User: A tryptophan lies beside a group of leucines on a largely helical face of Aste57867_4894, a protein from Aphanomyces stellatus. That face is the site for an 80-residue minibinder.

Target: MGVGTYRWMAPEVLAFRHYTIAVDVFSFGVLLSELDTHQIPYSDKQSGHGNRMSDAAIVSEVLRSGLRPTFSSSCPQWLMNLASECMAGEASQRPEPVGIVSSLSNHLALLRNEGNFPGCT

Starting binder: MDEDETEEERAARELRERVYERFFGSPEMLRALASLAMELVKIHNPGVDVREWAIRSLRRYGPEAVERLLAAIDEIEEEQ

Predicted structure:
């Protein structure tokens, strides 16, 4: 009954290899796609038969072809870049959680600061 | 019936629990996620309640994760 959760798993977990905390970073990258699209990851993907991809097919494509969740066309580029880093195939290339927090905070603070840069005299 | 939890299924459940602890147990991360949710609603669905959007997006991570995120949203809005 936990079959659907494979969609959040890092490739090394799906391949039953040694894994580190970087697998949680990968799953977070998938979560970012959920926040952006409001859809279950890979629900837009189809098999060669026109049906939705099975979990097994998704696992295979994640491992073999680097399949990743779709982001919306309106997704900010900085967020797409962060998610791509989180979902890097090489675990060593993924950011650490503190780096993720810093990236989110910095980008979101820049948007907030538009109203906090007073021209007061 | 013949679908007892395999090693793969157990690993998946443990991963989800670990992601929950990592990302929703951190006050800094919850605040960052709350801020992100508020920004994404403005971009994609202006006029939609960010709390309803967050609940739908995170329900599979359990009610505690959702509750903590909603509290972070409340805190940010009180600061605005």
């Amino acid at each position: 009954m936990g079959v659907g959760t494979y969609r959040w798993m890092a490739p090394e977990v799906l391949a039953f290899r040694h894994y580190t905390i970087a697998v949680d970073v990968f799953s977070f990258g998938v979560l970012l796609s959920e926040l952006d699209t409001h859809q279950i990851p890979y629900s837009d993907k189809q098999s060669g038969h026109g049906n939705r991809m099975s979990d097994a097919a998704i696992v295979s494509e994640v491992l073999r072809s680097g399949l990743r969740p779709t982001f919306s066309s309106s997704c900010p580029q900085w967020l797409m870049n962060l998610a791509s880093e989180c979902m890097a195939g090489e675990a060593s290339q993924r950011p650490e959680p503190v780096g993720i927090v810093s990236s989110l905070s910095n980008h979101l603070a820049l948007l907030r600061n538009e109203g906090n840069f007073p021209g007061c005299t | 019936m013949d679908e007892d939890e395999t090693e793969e299924e157990r690993a998946a459940r443990e991963l989800r629990e670990r992601v929950y602890e990592r990302f929703f147990g951190s006050p800094e991360m919850l605040r960052a996620l709350a801020s992100l949710a508020m920004e994404l609603v403005k971009i994609h669905n202006p006029g939609v309640d960010v709390r309803e959007w967050a609940i739908r997006s995170l329900r599979r991570y359990g009610p505690e994760a959702v509750e903590r995120l909603l509290a972070a949203i409340d805190e940010i809005e009180e600061e605005q």

What are the comparisons based on?

Model: Every structure and binding outcome here is computed, with nothing measured at the bench. Each design is compared with the incumbent, the best so far.

User: Binder R18 forms a salt bridge with target D24, and binder L33 packs against target F28. Is predicted binding better or worse after R18Y and L33Y?

Model: Worse, apparently, and there is no reliable pose to inspect. Losing the charge pair or crowding the target with a larger ring could each be responsible.

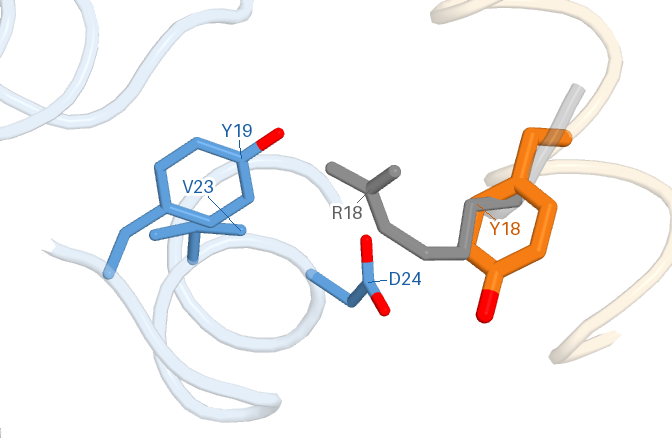
R18Y near target Y19, V23 and D24, with the old side chain gray, the new one orange and target residues blue. Each close-up shows one of several predicted models, with close polar atoms joined by dashes; some don't hold up in repeat predictions, and the text doesn't count them.

User: Binder E9 has no steady contact, and Q80 only grazes target R112. Does a design with E9K and Q80N bind more or less avidly?

Model: About equally, by prediction. Neither new side chain holds a contact, which probably explains the indifference.

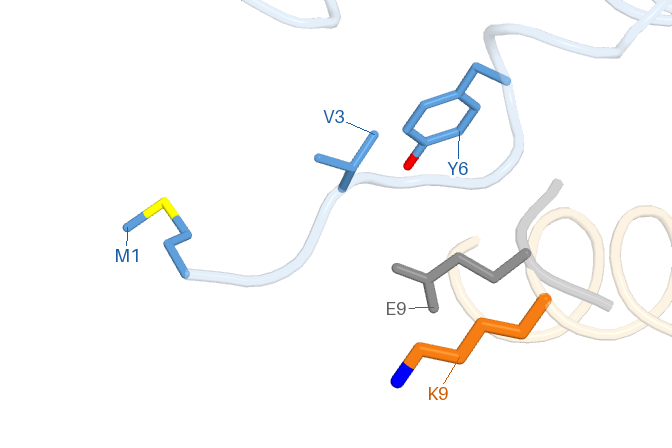
E9K with target M1, V3 and Y6.

User: Binder F23 rests on target D24 and F28, and binder L36 on target W78 and L79. What should F23Y and L36Q do to binding strength?

Model: Probably weaken it greatly. No dependable pose emerges. Both substitutions bring polar groups to largely hydrophobic contacts, where shedding water may be costly.

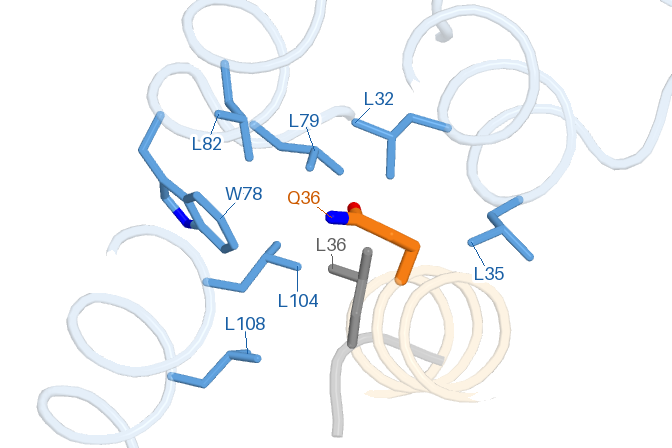
L36Q laid onto the earlier design's pose, among target L35, W78, L79 and L108.

User: Binder H44 hydrogen-bonds to target D36 and touches S74, while binder R56 hydrogen-bonds to target H38. Better or worse with H44K and R56L?

Model: Neither, it should be similar. K44 makes a salt bridge with target D36 and hydrogen bonds to its backbone, S72 and S74, while L56 loses touch. Gain and loss may cancel.

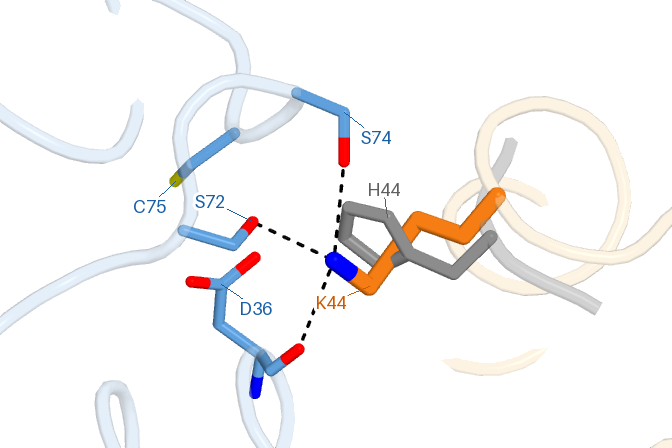
H44K beside target D36, S72 and S74.

User: Binder E8 brushes target Y6 and F16, and binder R18 pairs with target D24. How avidly does the E8R, R18L design bind?

Model: As avidly as the incumbent, in the prediction. R8 lies against target Y6 and F16, and L18 against I21 and D24. The salt bridge from position 18 seems dispensable, at least with this added packing.

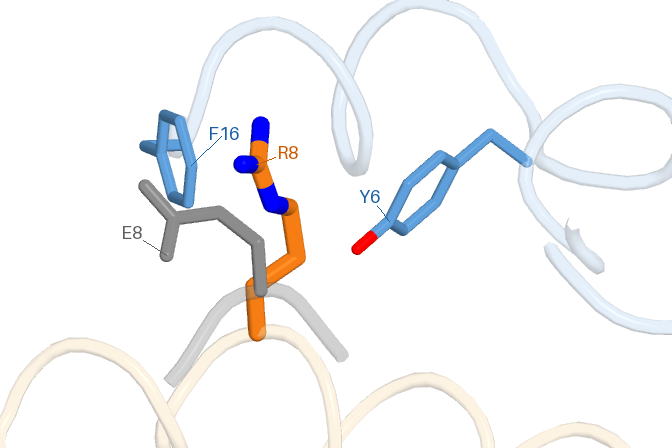
E8R with target Y6 and F16.

User: Binder L15 packs against target M9. What effect is expected from L15I alone?

Model: Probably none. I15 touches target T5 instead, and binder R22 gains a salt bridge with target D24. A similarly sized hydrocarbon seems simply to trade one contact for another.

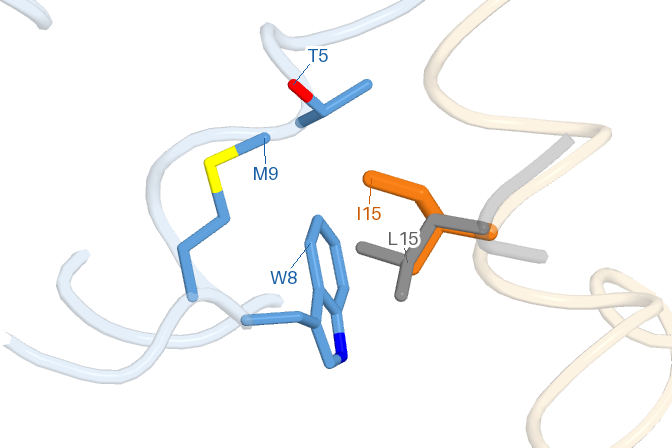
L15I near target T5, W8 and M9, with the old binder laid onto the new pose.

User: Binder A11 has no lasting contact, and L36 sits against target W78 and L79. Would the design bind better or worse after A11R and L36H?

Model: Far worse, the prediction says, with no trustworthy pose. A polar imidazole plausibly suits that greasy patch poorly, though the arginine may contribute.

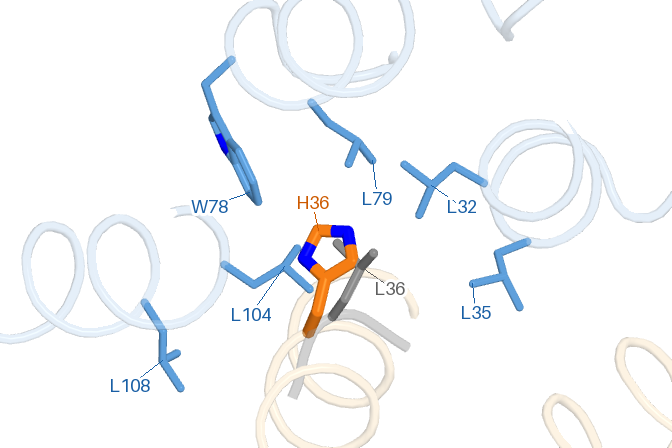
L36H among target L35, W78, L79 and L108.

User: Binder E28 just reaches target V101, and binder Y61 packs against target L31. More or less avid with E28Y and Y61F?

Model: Less avid, as computed, and the pose is uncertain. Position 61 loses a hydroxyl within reach of target W8 and E34, which might matter, but so might the bulk added at 28.

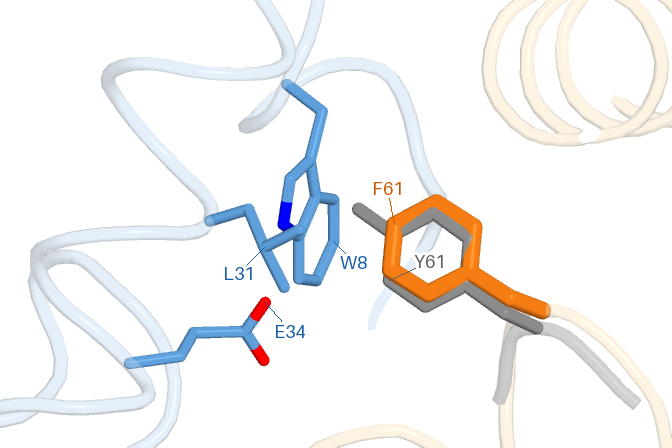
Y61F with target W8, L31 and E34.

User: Binder L15 touches target M9, and binder E39 lies on target L108 and L111. What should L15I together with E39Q do?

Model: Probably nothing to the predicted strength. I15 now meets target V13, and Q39 only skims L108. The charge at 39 appears unnecessary.

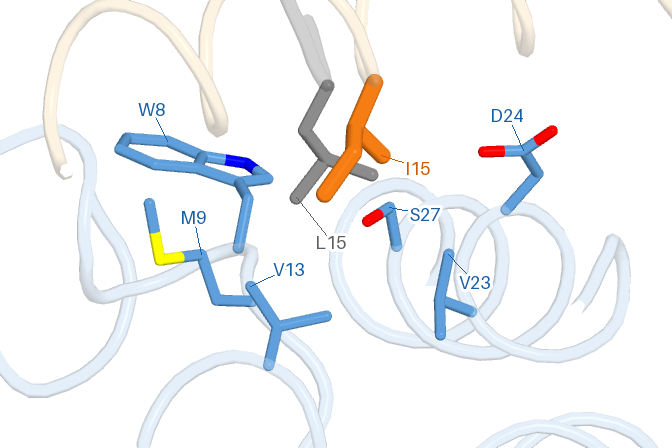
L15I with target W8, M9, V13 and D24.

User: Binder A12 lightly touches target T5 and M9. Is binding better or worse with A12G plus E39W, which replaces the glutamate on target L108 and L111?

Model: It should be similar. G12 remains marginal, while W39 spreads over target P76, L111, F117 and P118. The extra contacts bring no net gain and do not reveal why. The starting design is still the incumbent.

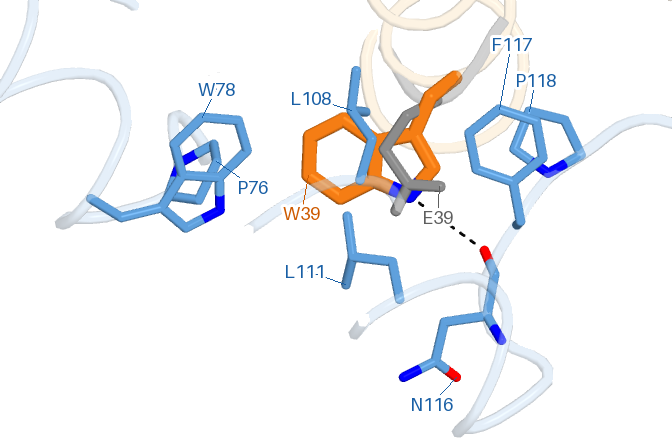
E39W near target P76, L111, F117 and P118.

User: Binder L15 rests on target M9, and binder A32 on target L104. Does the L15Y, A32N design bind more or less avidly?

Model: More avidly, by prediction, so it becomes the incumbent. Y15 packs against target W8 and M9 and hydrogen-bonds to S27. N32 touches target L104 and L108 and hydrogen-bonds to S105 and the V101 backbone. Each seems to add packing while finding a partner for its polar group, so either could account for the gain.

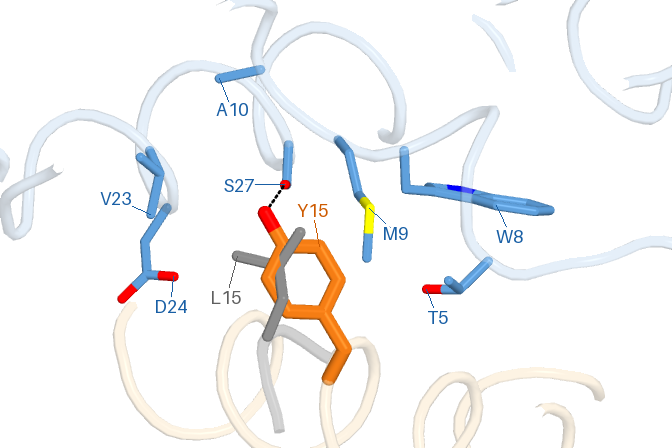
L15Y with target W8, M9 and S27.

User: Binder F23 now contacts target D24, V25, F28, P97 and I100. Binder W53 packs against and hydrogen-bonds to target L35 and H38. What do you expect from F23M and W53Y?

Model: Probably stronger binding, and both are carried forward. M23 keeps only target D24 and F28. Y53 retains the packing and the bond to the L35 backbone, but loses the bond to H38. Elsewhere, binder M29 reaches target I100, and the binder A12 backbone bonds to target T5. Smaller side chains may let the helices settle, though the contacts offer no clear explanation.

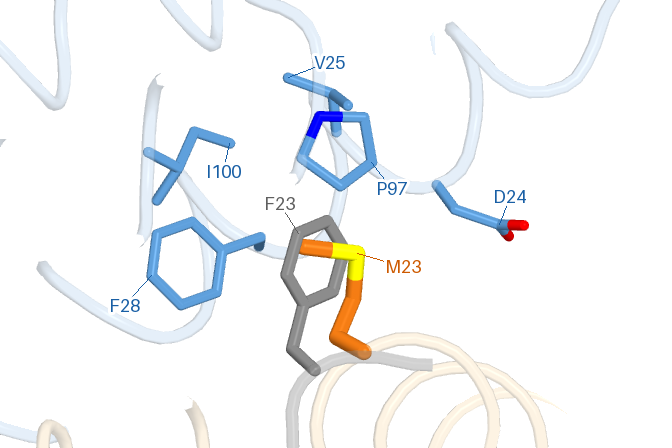
F23M with target D24, V25, F28, P97 and I100.

User: Binder S57 hydrogen-bonds to target H38 and the backbone of E34 and L35. Better or worse after S57A?

Model: Neither, it should be similar, so serine stays. A57 packs against target L35 and H38, suggesting that a small, close fit can stand in for those bonds.

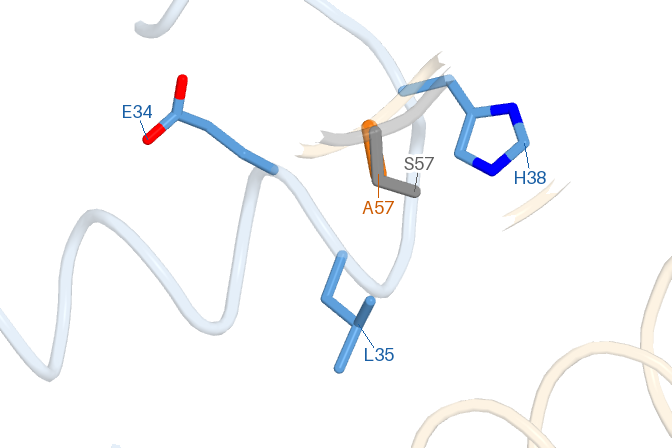
S57A beside target E34, L35 and H38.

User: Binder L36 contacts target L35, W78, L79 and L108. Binder R60 pairs with target E34 and touches I40. More or less avid with L36V and R60Y?

Model: Less avid, according to the prediction. V36 no longer reaches target W78, and Y60 keeps I40 but forfeits the salt bridge. An underfilled pocket, the lost charge pair or both could be the cause.

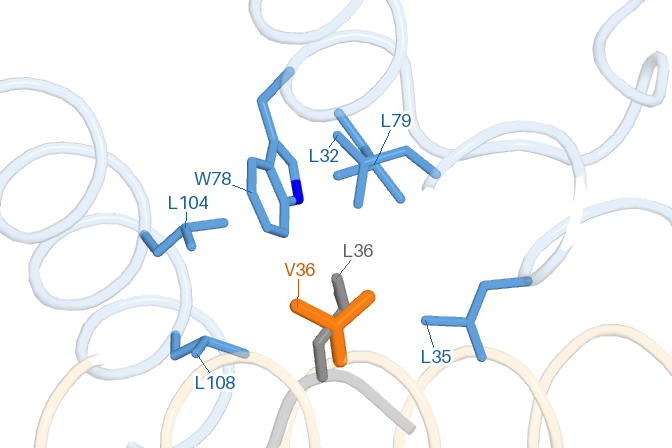
L36V among target L35, W78, L79 and L108.

User: Binder E8 skims the target stretch from G2 to T5, and binder R16 lies on target W8. What should E8D and R16E do to binding?

Model: Probably weaken it a great deal. D8 has no stable contact, and E16 shifts to target T5. Binder Y15 also loses target W8, and the backbone bond from binder A12 to target T5 disappears. The first helix seems to sit less well, perhaps through the charge reversal or the shorter aspartate.

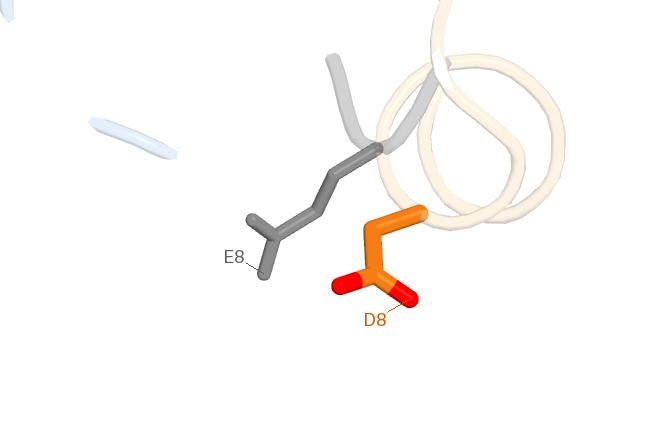
E8D, with the old binder laid onto the new pose and no target residue near enough to draw.

User: Binder A12 packs against target G4 and T5, with a backbone hydrogen bond to T5. Better or worse after A12G alone?

Model: Better, as predicted, making this the incumbent. G12 only brushes target V3, G4 and T5, but binder R16 gains a hydrogen bond to the G4 backbone. Removing the methyl may let that loop rearrange. The earlier design containing A12G showed no gain, so the benefit probably depends on the surrounding residues.

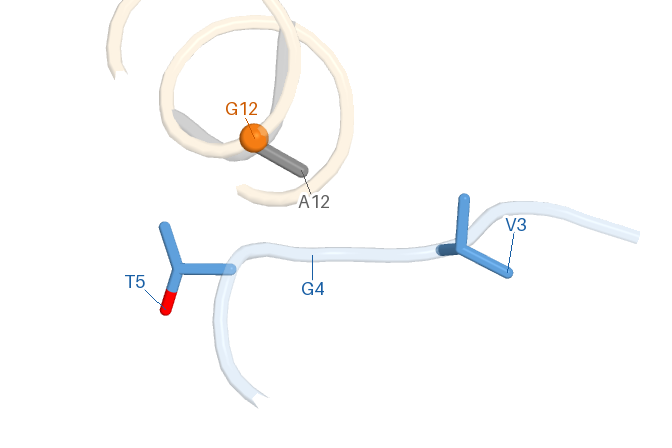
A12G beside target V3, G4 and T5.

User: Binder L36 still meets target L35, W78, L79 and L108, and binder S57 bonds to target E34, L35 and H38. More or less avid with L36Q and S57G?

Model: Much less avid, in the prediction, with no convincing pose. Glutamine again puts an amide in a hydrophobic pocket, and glycine may also loosen the third helix.

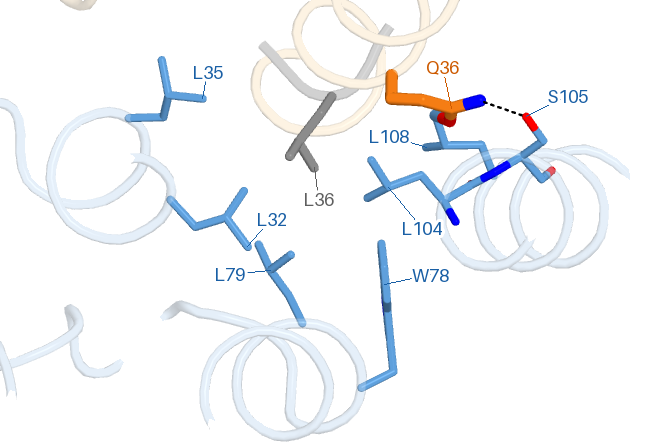
L36Q among target L35, W78, L79 and L108.

User: Binder E8 touches target G4 and lies near the like-charged D55. Binder Y61 hydrogen-bonds to target W8 and E34 and packs against L31. What do you expect from E8D and Y61L?

Model: Probably much weaker binding. D8 loses contact, binder E9 lets go of target G2, and L61 keeps only target L31. Both designs lacking the hydroxyl at 61 fall behind, but so do both with E8D, so the cause stays unresolved.

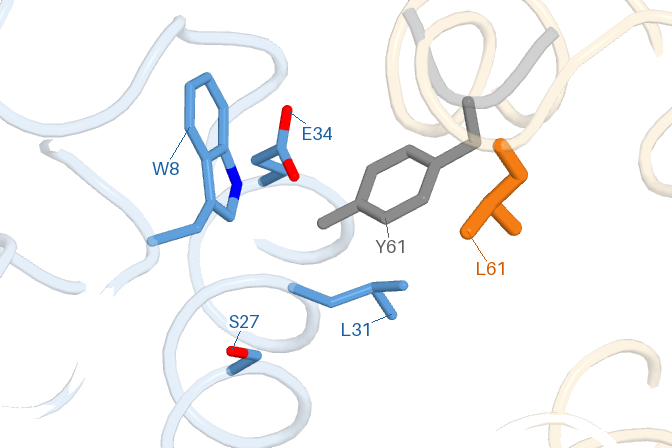
Y61L with target W8, L31 and E34.

User: Which design is best overall, and what does this target want?

Model: The best carries A12G, L15Y, F23M, A32N and W53Y. It has a confidently modelled interface and is predicted to bind far better than the start.

Final binder: MDEDETEEERAGREYRERVYERMFGSPEMLRNLASLAMELVKIHNPGVDVREYAIRSLRRYGPEAVERLLAAIDEIEEEQ

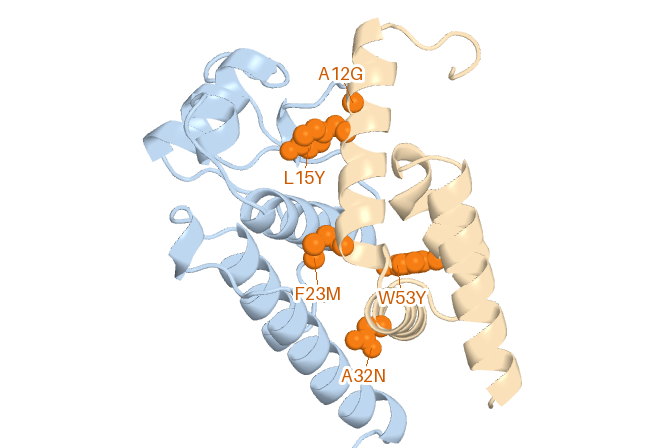
The whole final complex, with the target pale blue, the binder pale orange and side chains that differ from the start as orange spheres.

The predictions favor a hydrophobic center, with binder L36 against target W78 and L79, binder L40 beside it, and binder M23, F24, M29 and L58 covering target F28, L31 and I100. Every design with a polar or shorter residue at 36 falls behind, although each also carries another substitution.

Around that center, they favor side chains that both pack and hydrogen-bond: binder N32 at target V101 and S105, Y53 at target L35, and Y61 at target W8 and E34. On the first helix, they favor Y15 and R16 against target W8, with glycine at 12 facing the target's N-terminal loop. Binder position 44 accepts histidine or lysine at target D36, position 57 serine or alanine, and position 39 varied side chains.

They argue against polar residues at binder 36 and, more tentatively, against losing the hydroxyl at 61, shortening E8 or reversing the charge at 16. Extra contacts alone do not reliably improve predicted binding.